User: How does a small protein grip a site where greasy helical surface, an exposed strand edge and charged side chains sit together? The target is a DUF1643 domain-containing protein from a Lokiarchaeota archaeon, and the binder is a 64-residue minibinder.

Target: MLKPLIIIIRANKTGAYDKLLSDKAKKLVAEHIFDPVWYPYETYKEIFNALCQVEATNNPRVILQWGRVRGREILSTIYKYTLTDDRVKAALFSYTRFHKAVFNFGEIEGTFVSNHEIQTTYRNFDPEWVNFFYLSTGWQEEFFHLCLGKPVNYKILKGPMKGADVTQLSLTWA

Starting binder: DEKEIPLVYDSEIFKKFMKKMFIIIEDQVEKSGGKPFTEEDQEEIKEKLDKLVDKFRKEVKKLQ

The two are predicted to dock like this:
């Protein structure tokens, strides 16, 4: 996640990032980044938010679409497998464990509401990080689309844009 | 820092982790004979996924 952002920032020669990034973030962008490595969350948040401002003008629809594209890119190797509606719980188990693999804090709770709806709720995470929630929404939509082999629709139930202290998403399909 | 953030998920170690995660599901579908997952099936999947996550996190820390 961090290395592609740094490549984009380095390629931008307009100076747009110079006034947005702290000295700590600028130093990280200038240094060699090793894959795979755990990095400080606050520095990544700063870099990602700056990227959203410069490259997407903080447009939620653009950021959400980035989530769909990134989700498809990493998940393309799983497209050959389709779960039935009553087995979608296995995909939900995988998604909640995916969070634990990529963050060392917070959790996602999953609810299997019916054979046609799941809900995901971030807890003990950063609900004020609106841009990440839009990225994650697009990523979750694409993840379940590929697992089910059919279109999935999102609806934001709770988030900082709605005055909530948790972020919650509904995903439905036909 | 206590809070740490996402790996670069286009790395080979992360792609291998993602593949293994879906192999666990695929294997369970095969074992169930295409029938709905029992509660036992679901618990087996969760246990295998939890072990996979623990192993992955340890591997990443060894690289730091």
């Amino acid at each position: 996640m961090l290395k592609p952002l740094i490549i984009i920032i380095r390629a931008n020669k307009t100076g747009a990032y110079d006034k947005l990034l702290s000295d700590k973030a600028k130093k990280l962008v200038a240094e060699h980044i090793f894959d795979p490595v755990w990095y400080p969350y606050e520095t990544y948040k700063e870099i990602f938010n700056a990227l959203c401002q410069v490259e997407a003008t903080n447009n939620p629809r653009v950021i959400l679409q980035w989530g769909r594209v990134r989700g498809r890119e990493i998940l393309s190797t799983i497209y050959k497998y389709t779960l039935t509606d009553d087995r979608v719980k296995a995909a939900l188990f995988s998604y909640t464990r995916f969070h634990k693999a990529v963050f060392n804090f917070g959790e996602i709770e999953g609810t299997f509401v019916s054979n046609h709806e799941i809900q995901t709720t971030y807890r003990n995470f950063d609900p004020e990080w609106v841009n990440f929630f839009y990225l994650s929404t697009g990523w979750q939509e694409e993840f379940f689309h590929l697992c089910l082999g059919k279109p999935v629709n999102y609806k934001i139930l709770k988030g900082p844009m709605k005055g909530a202290d948790v972020t919650q998403l509904s995903l439905t399909w036909a | 820092d206590e809070k740490e953030i996402p790996l670069v998920y286009d790395s080979e170690i992360f792609k291998k982790f993602m593949k293994k995660m879906f192999i666990i599901i695929e294997d369970q579908v095969e074992k169930s004979g295409g029938k709905p997952f029992t509660e036992e099936d679901q618990e087996e999947i969760k246990e295998k996924l939890d072990k996979l996550v623990d192993k992955f996190r340890k591997e990443v820390k060894k690289l730091q």

Advisor: It has to cover the nonpolar surface without burying charges or backbone groups that lack partners. All structures and binding effects here are computed, not measured, and may be mistaken.

User: The starting design is our template until a variant beats it. What about K46Y+V60L? Binder Lys46 lies against target Phe93 and Arg97, and binder Val60 against target Pro36 and Trp38.

Advisor: The modelled interface deteriorates. Both larger residues keep the same partners, but the binder's loop between its helices loses its hold on target Arg87. The added bulk may shift the binder, though neither swap can be singled out.

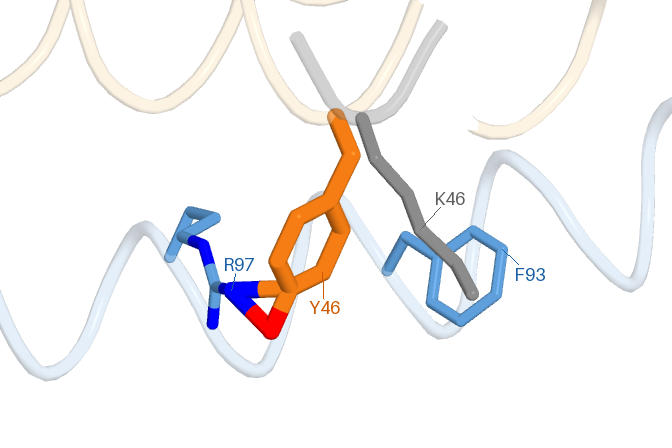
K46Y beside target Phe93 and Arg97, with the old side chain gray, the new one orange and the target blue. The close-ups each come from a single predicted structure, whose polar contacts are dashed; the text counts only contacts that most of the models share.

User: E4Q+M18A? Binder Glu4 touches target Trp38 and hydrogen-bonds to target Asn104, while binder Met18 meets target Phe98.

Advisor: The ranking barely moves. Gln4 adds backbone pairing with Asn104 and reaches target Tyr39. Ala18 still touches Phe98, and binder Met21 now joins it, perhaps making up for the smaller side chain.

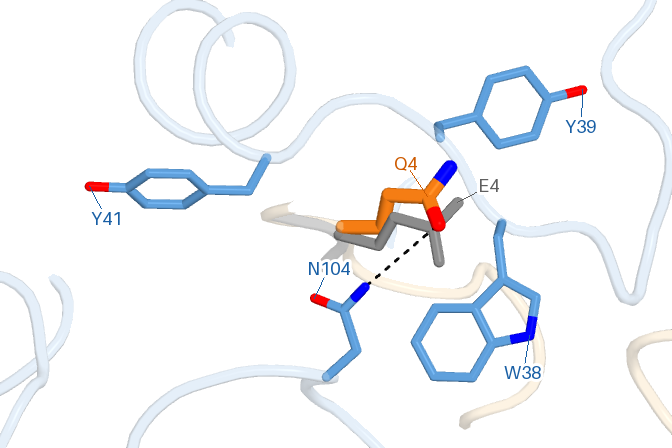
E4Q with target Trp38, Tyr39 and Asn104.

User: D10Y+F22W? Binder Asp10 grazes target Pro4, and binder Phe22 sits among target Leu75, Ile78, Phe143 and Cys147.

Advisor: Predicted binding is about level. Tyr10 rests on Pro4 and hydrogen-bonds to target Arg70. Trp22 keeps Ile78 but trades its other partners for target Tyr79 and Leu83, so gains and losses may cancel.

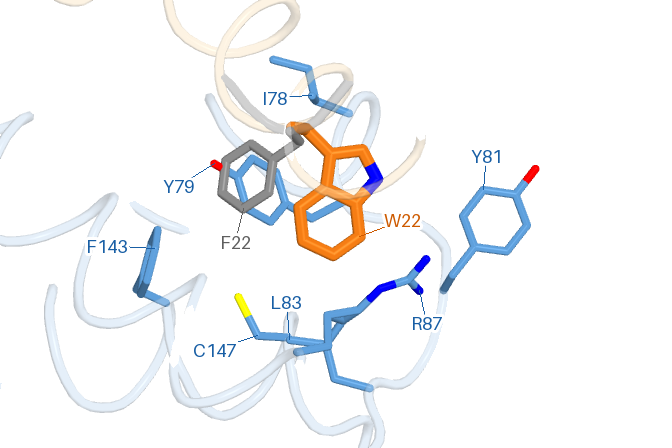
F22W among target Ile78, Tyr79, Leu83 and Phe143.

User: I5K? Binder Ile5 pairs its backbone with target Tyr39 and leans on target Tyr44 and Phe103.

Advisor: This variant ranks much like the template. Lys5 lies along target Trp38 and Tyr39, giving up the backbone bond and Ile5's aromatic partners. The contacts don't explain why that costs so little.

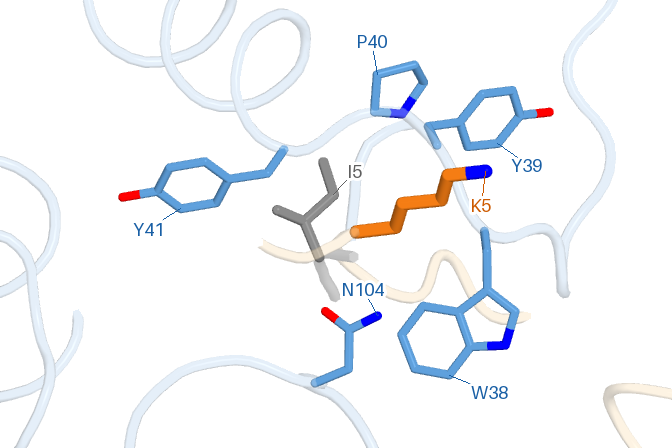
I5K near target Trp38 and Tyr39, with the old binder laid onto the new pose.

User: I13W+V53E? Binder Ile13 touches target Pro36, and binder Val53 touches target Arg97 and Lys100.

Advisor: It is expected to be a far weaker binder, with no reliable placement on the target. Tryptophan could be too bulky, or glutamate could be costly to bury even beside positive residues.

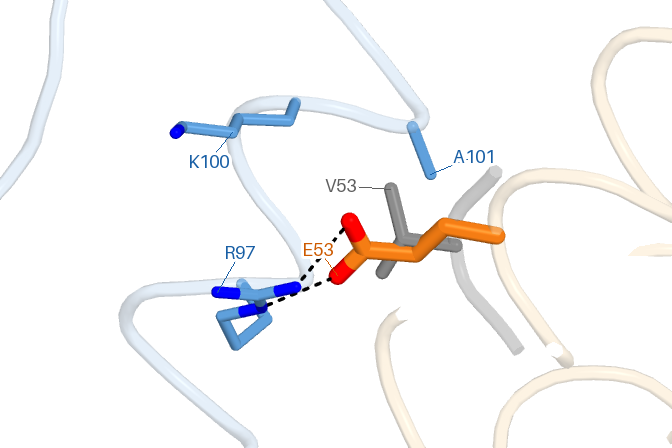
V53E with target Arg97, Lys100 and Ala101.

User: L7I+R57A? Binder Leu7 only brushes target Met1, Pro36 and Val37. Binder Arg57 lies against target Trp38 and Asn104 and hydrogen-bonds to the backbone of target Lys100 and Phe103.

Advisor: This one is predicted to bind more weakly. Ile7 gains backbone pairing with Val37 and nonpolar contacts including target Leu2 and Tyr39, but Ala57 has no lasting partner. Losing arginine's bonds to backbone carbonyls is the likelier cause, though it isn't tested alone.

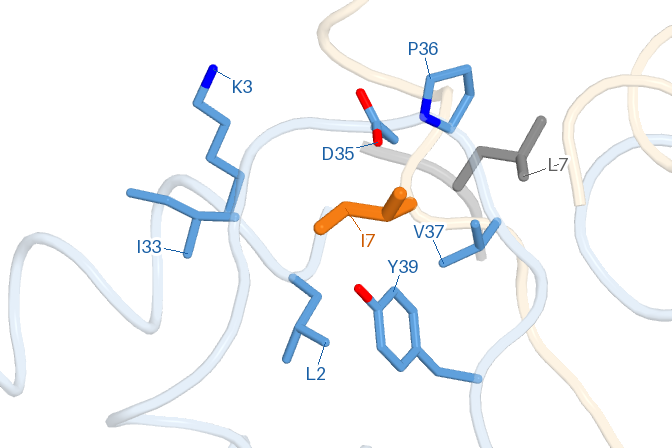
L7I near target Leu2, Pro36, Val37 and Tyr39.

User: E2Y+K15L? The backbone of binder Glu2 bonds to target Asn104, and binder Lys15 has no consistent partner.

Advisor: The modelled interface holds steady. Tyr2 keeps that bond and meets target Pro40, while Leu15 skims target Ile74 and Ile78. These contacts may be too peripheral to matter.

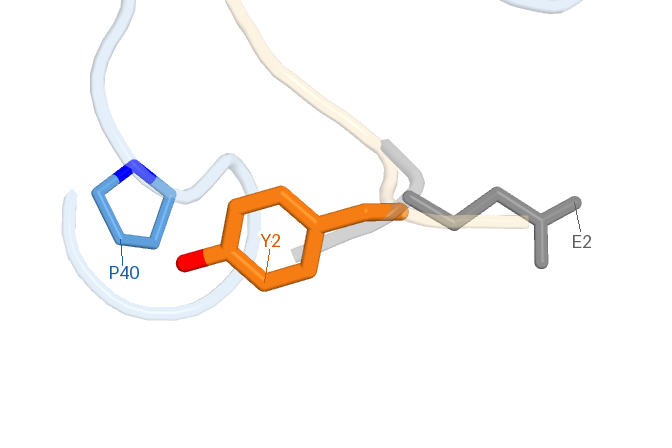
E2Y beside target Pro40.

User: E4Q+V8A? Binder Glu4 again starts against target Trp38 and Asn104, and binder Val8 scarcely reaches target Met1.

Advisor: No real change is predicted. Gln4 repeats its backbone pairing with Asn104, and Ala8 makes only glancing contacts. Position 4 seems not to need its charge.

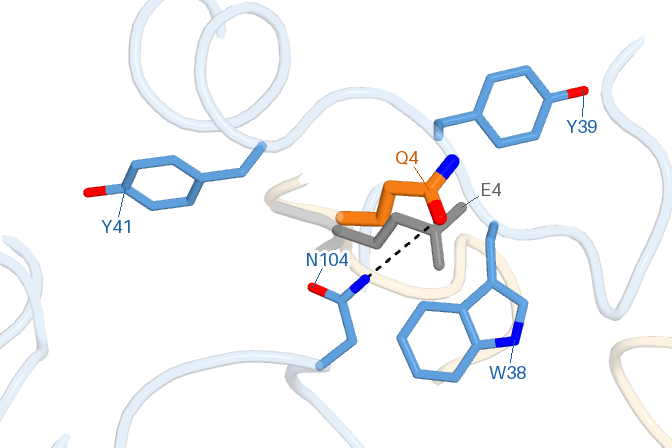
E4Q alongside target Trp38, Tyr39 and Asn104.

User: L7V alone, where binder Leu7 brushes target Met1, Pro36 and Val37?

Advisor: It ranks about the same. Val7 pairs with the Val37 backbone and touches target Leu2, Lys3, Ile33 and Tyr39. Valine's branched side chain suits a strand, yet the added contacts bring no clear benefit.

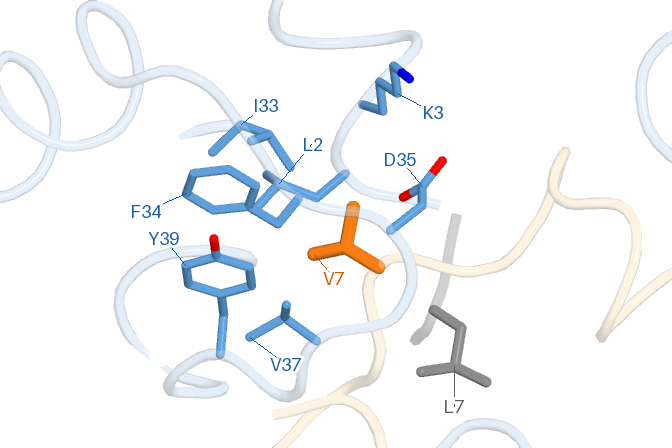
L7V with target Leu2, Ile33, Val37 and Tyr39.

User: L7V+Q42Y? Besides the loosely engaged Leu7, this replaces binder Gln42, which touches target Phe93.

Advisor: The modelled interface improves, and this becomes the template. Val7 again pairs with target Val37. Tyr42 spreads over target Lys89, Ala90 and Phe93 and hydrogen-bonds to the backbone of target Asp86. Since L7V alone is neutral, the tyrosine probably drives the gain, its ring covering nonpolar surface while its hydroxyl can find a polar partner.

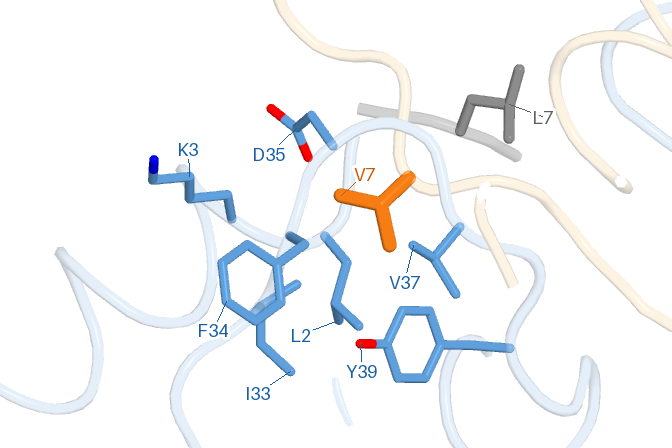
L7V near target Leu2, Asp35, Val37 and Tyr39.

User: I5K+P6A? Binder Ile5 engages target Tyr39, Tyr44 and Phe103, and binder Pro6 rests on target Trp38 and Val102.

Advisor: Expected binding stays comparable to the new template's. Both new residues touch the target only lightly, and binder Lys3 loses its pairing with target Tyr41. The contacts alone don't account for this tolerance.

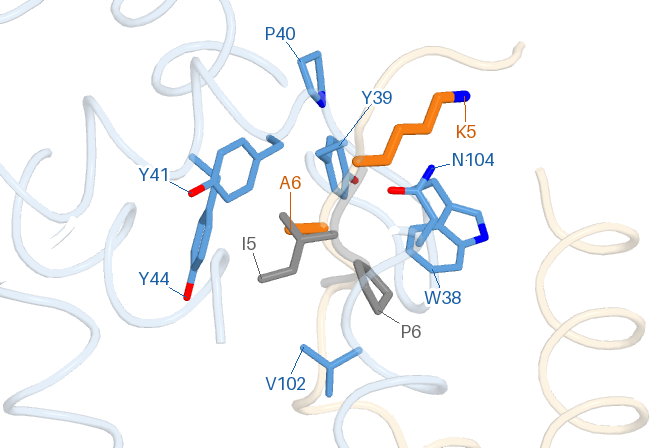
I5K+P6A with target Trp38, Tyr39, Tyr41 and Val102.

User: V7I? Binder Val7 pairs with target Val37 and touches target Leu2, Ile33, Asp35 and Tyr39.

Advisor: The ranking is essentially unchanged. Ile7 keeps the pairing, Leu2 and Tyr39, so either branched residue seems to fit. That further implicates R57A in the earlier L7I+R57A result.

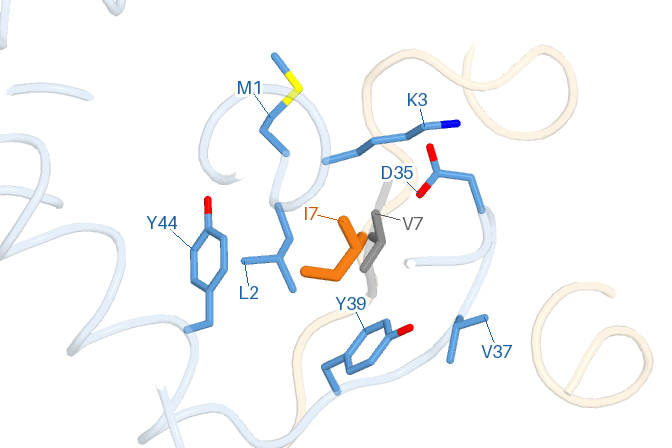
V7I beside target Leu2, Val37 and Tyr39.

User: F37I+I45T? Binder Phe37 lies against target Arg87, and binder Ile45 just reaches target Ala90.

Advisor: The variant ranks far worse, and its position on the target becomes uncertain. Losing an aromatic face against arginine could matter, as could weakening the binder's own core with threonine. The effects can't be separated.

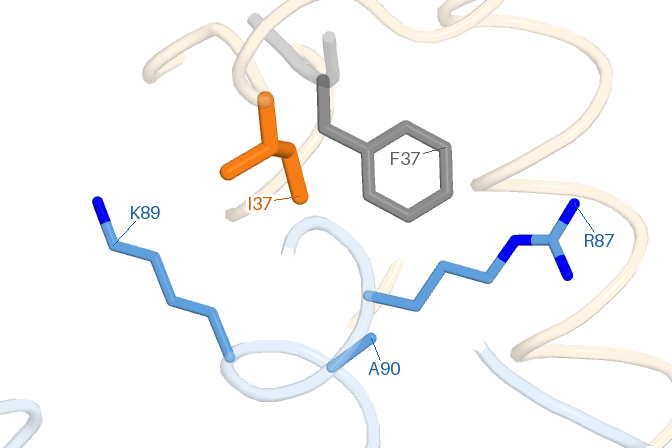
F37I with target Arg87, Lys89 and Ala90.

User: E26R+L49R? Binder Glu26 touches target Tyr81, and binder Leu49 sits on target Phe93 and Arg97.

Advisor: Much weaker binding is predicted, and no dependable complex emerges. Arg49 would put positive charge on a nonpolar patch next to Arg97, a plausible penalty, but Arg26 may contribute too.

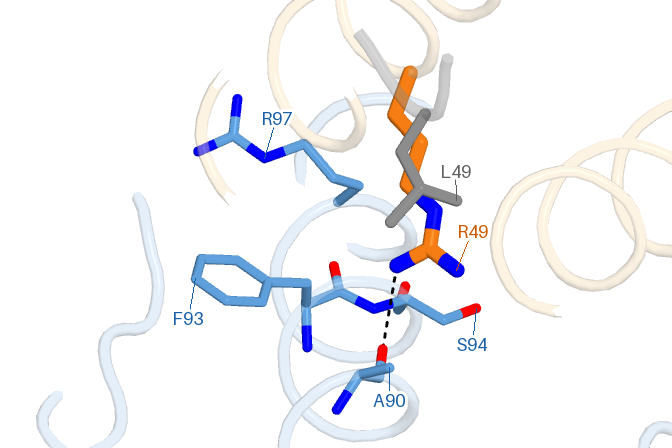
L49R near target Phe93, Ser94 and Arg97.

User: P6A+V8Y? Binder Pro6 rests on target Trp38 and Val102, and binder Val8 now touches target Met1.

Advisor: It is predicted to bind more tightly and takes over as the template. Ala6 keeps both partners and adds a backbone bond to Val102, plausibly through the amide hydrogen that proline lacks. Tyr8 covers target Pro36 and bonds to the backbone of target Ala101. P6A gives no gain alongside I5K, and neither swap appears alone, so the credit stays with the pair.

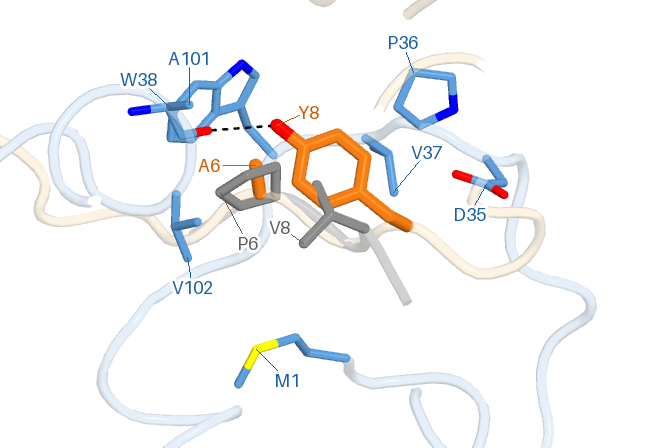
P6A+V8Y with target Pro36, Trp38, Ala101 and Val102.

User: L49M? Binder Leu49 sits on target Phe93 and Arg97.

Advisor: This ranks better and is the new template. Met49 keeps both partners and adds target Ser94, while binder Phe17 and Met21 gain contact with target Phe98. A flexible, uncharged side chain may let the helices settle closer to the target.

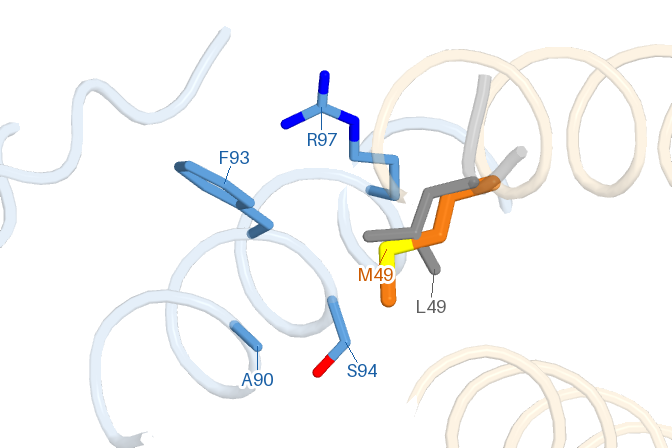
L49M beside target Phe93, Ser94 and Arg97.

User: K19D? Binder Lys19 skims target Thr77, Ile78 and Tyr81.

Advisor: The modelled interface is neither better nor worse, so the template stands. Asp19 hydrogen-bonds to Tyr81, but such a bond at the rim may do little more than replace one to water.

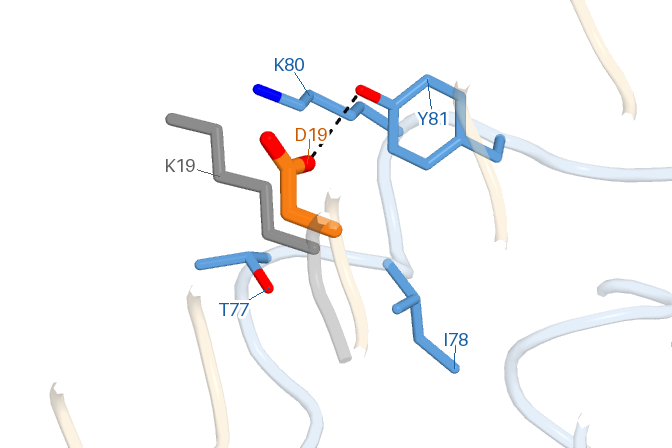
K19D with target Thr77, Ile78 and Tyr81.

User: Which design comes out best overall?

Advisor: The one carrying P6A+L7V+V8Y+Q42Y+L49M, which is expected to be a far stronger binder than the starting design.

Final binder: DEKEIAVYYDSEIFKKFMKKMFIIIEDQVEKSGGKPFTEEDYEEIKEKMDKLVDKFRKEVKKLQ

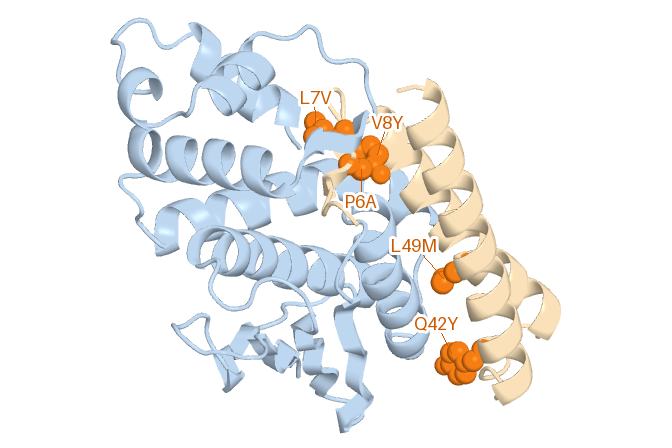
The whole final complex, with the target pale blue, the binder pale orange and side chains that differ from the start as orange spheres.

User: So what does this target want from a binder?

Advisor: The predictions favor a binder strand that pairs with target Val37, Tyr39, Tyr41 and Val102, with alanine at binder position 6, valine or isoleucine at 7 and tyrosine at 8. On the helices they favor tyrosine at 42 and flexible, nonpolar methionine at 49, both against target Phe93. Binder Phe14, Phe17, Met18, Met21 and Phe22 cover the nonpolar surface around target Ile78 and Phe98, and binder Asp50 forms a salt bridge with target Arg97.

They also favor keeping binder Arg57 for its bonds to the target backbone and Phe37 against target Arg87, and avoiding charge at 49 or 53, extra bulk at 13, 46 or 60, a polar residue at 45 and arginine at 26. Those cautions come from paired swaps, so each is tentative. Extra contacts at the rim, as at binder positions 2 and 19, are predicted to add little.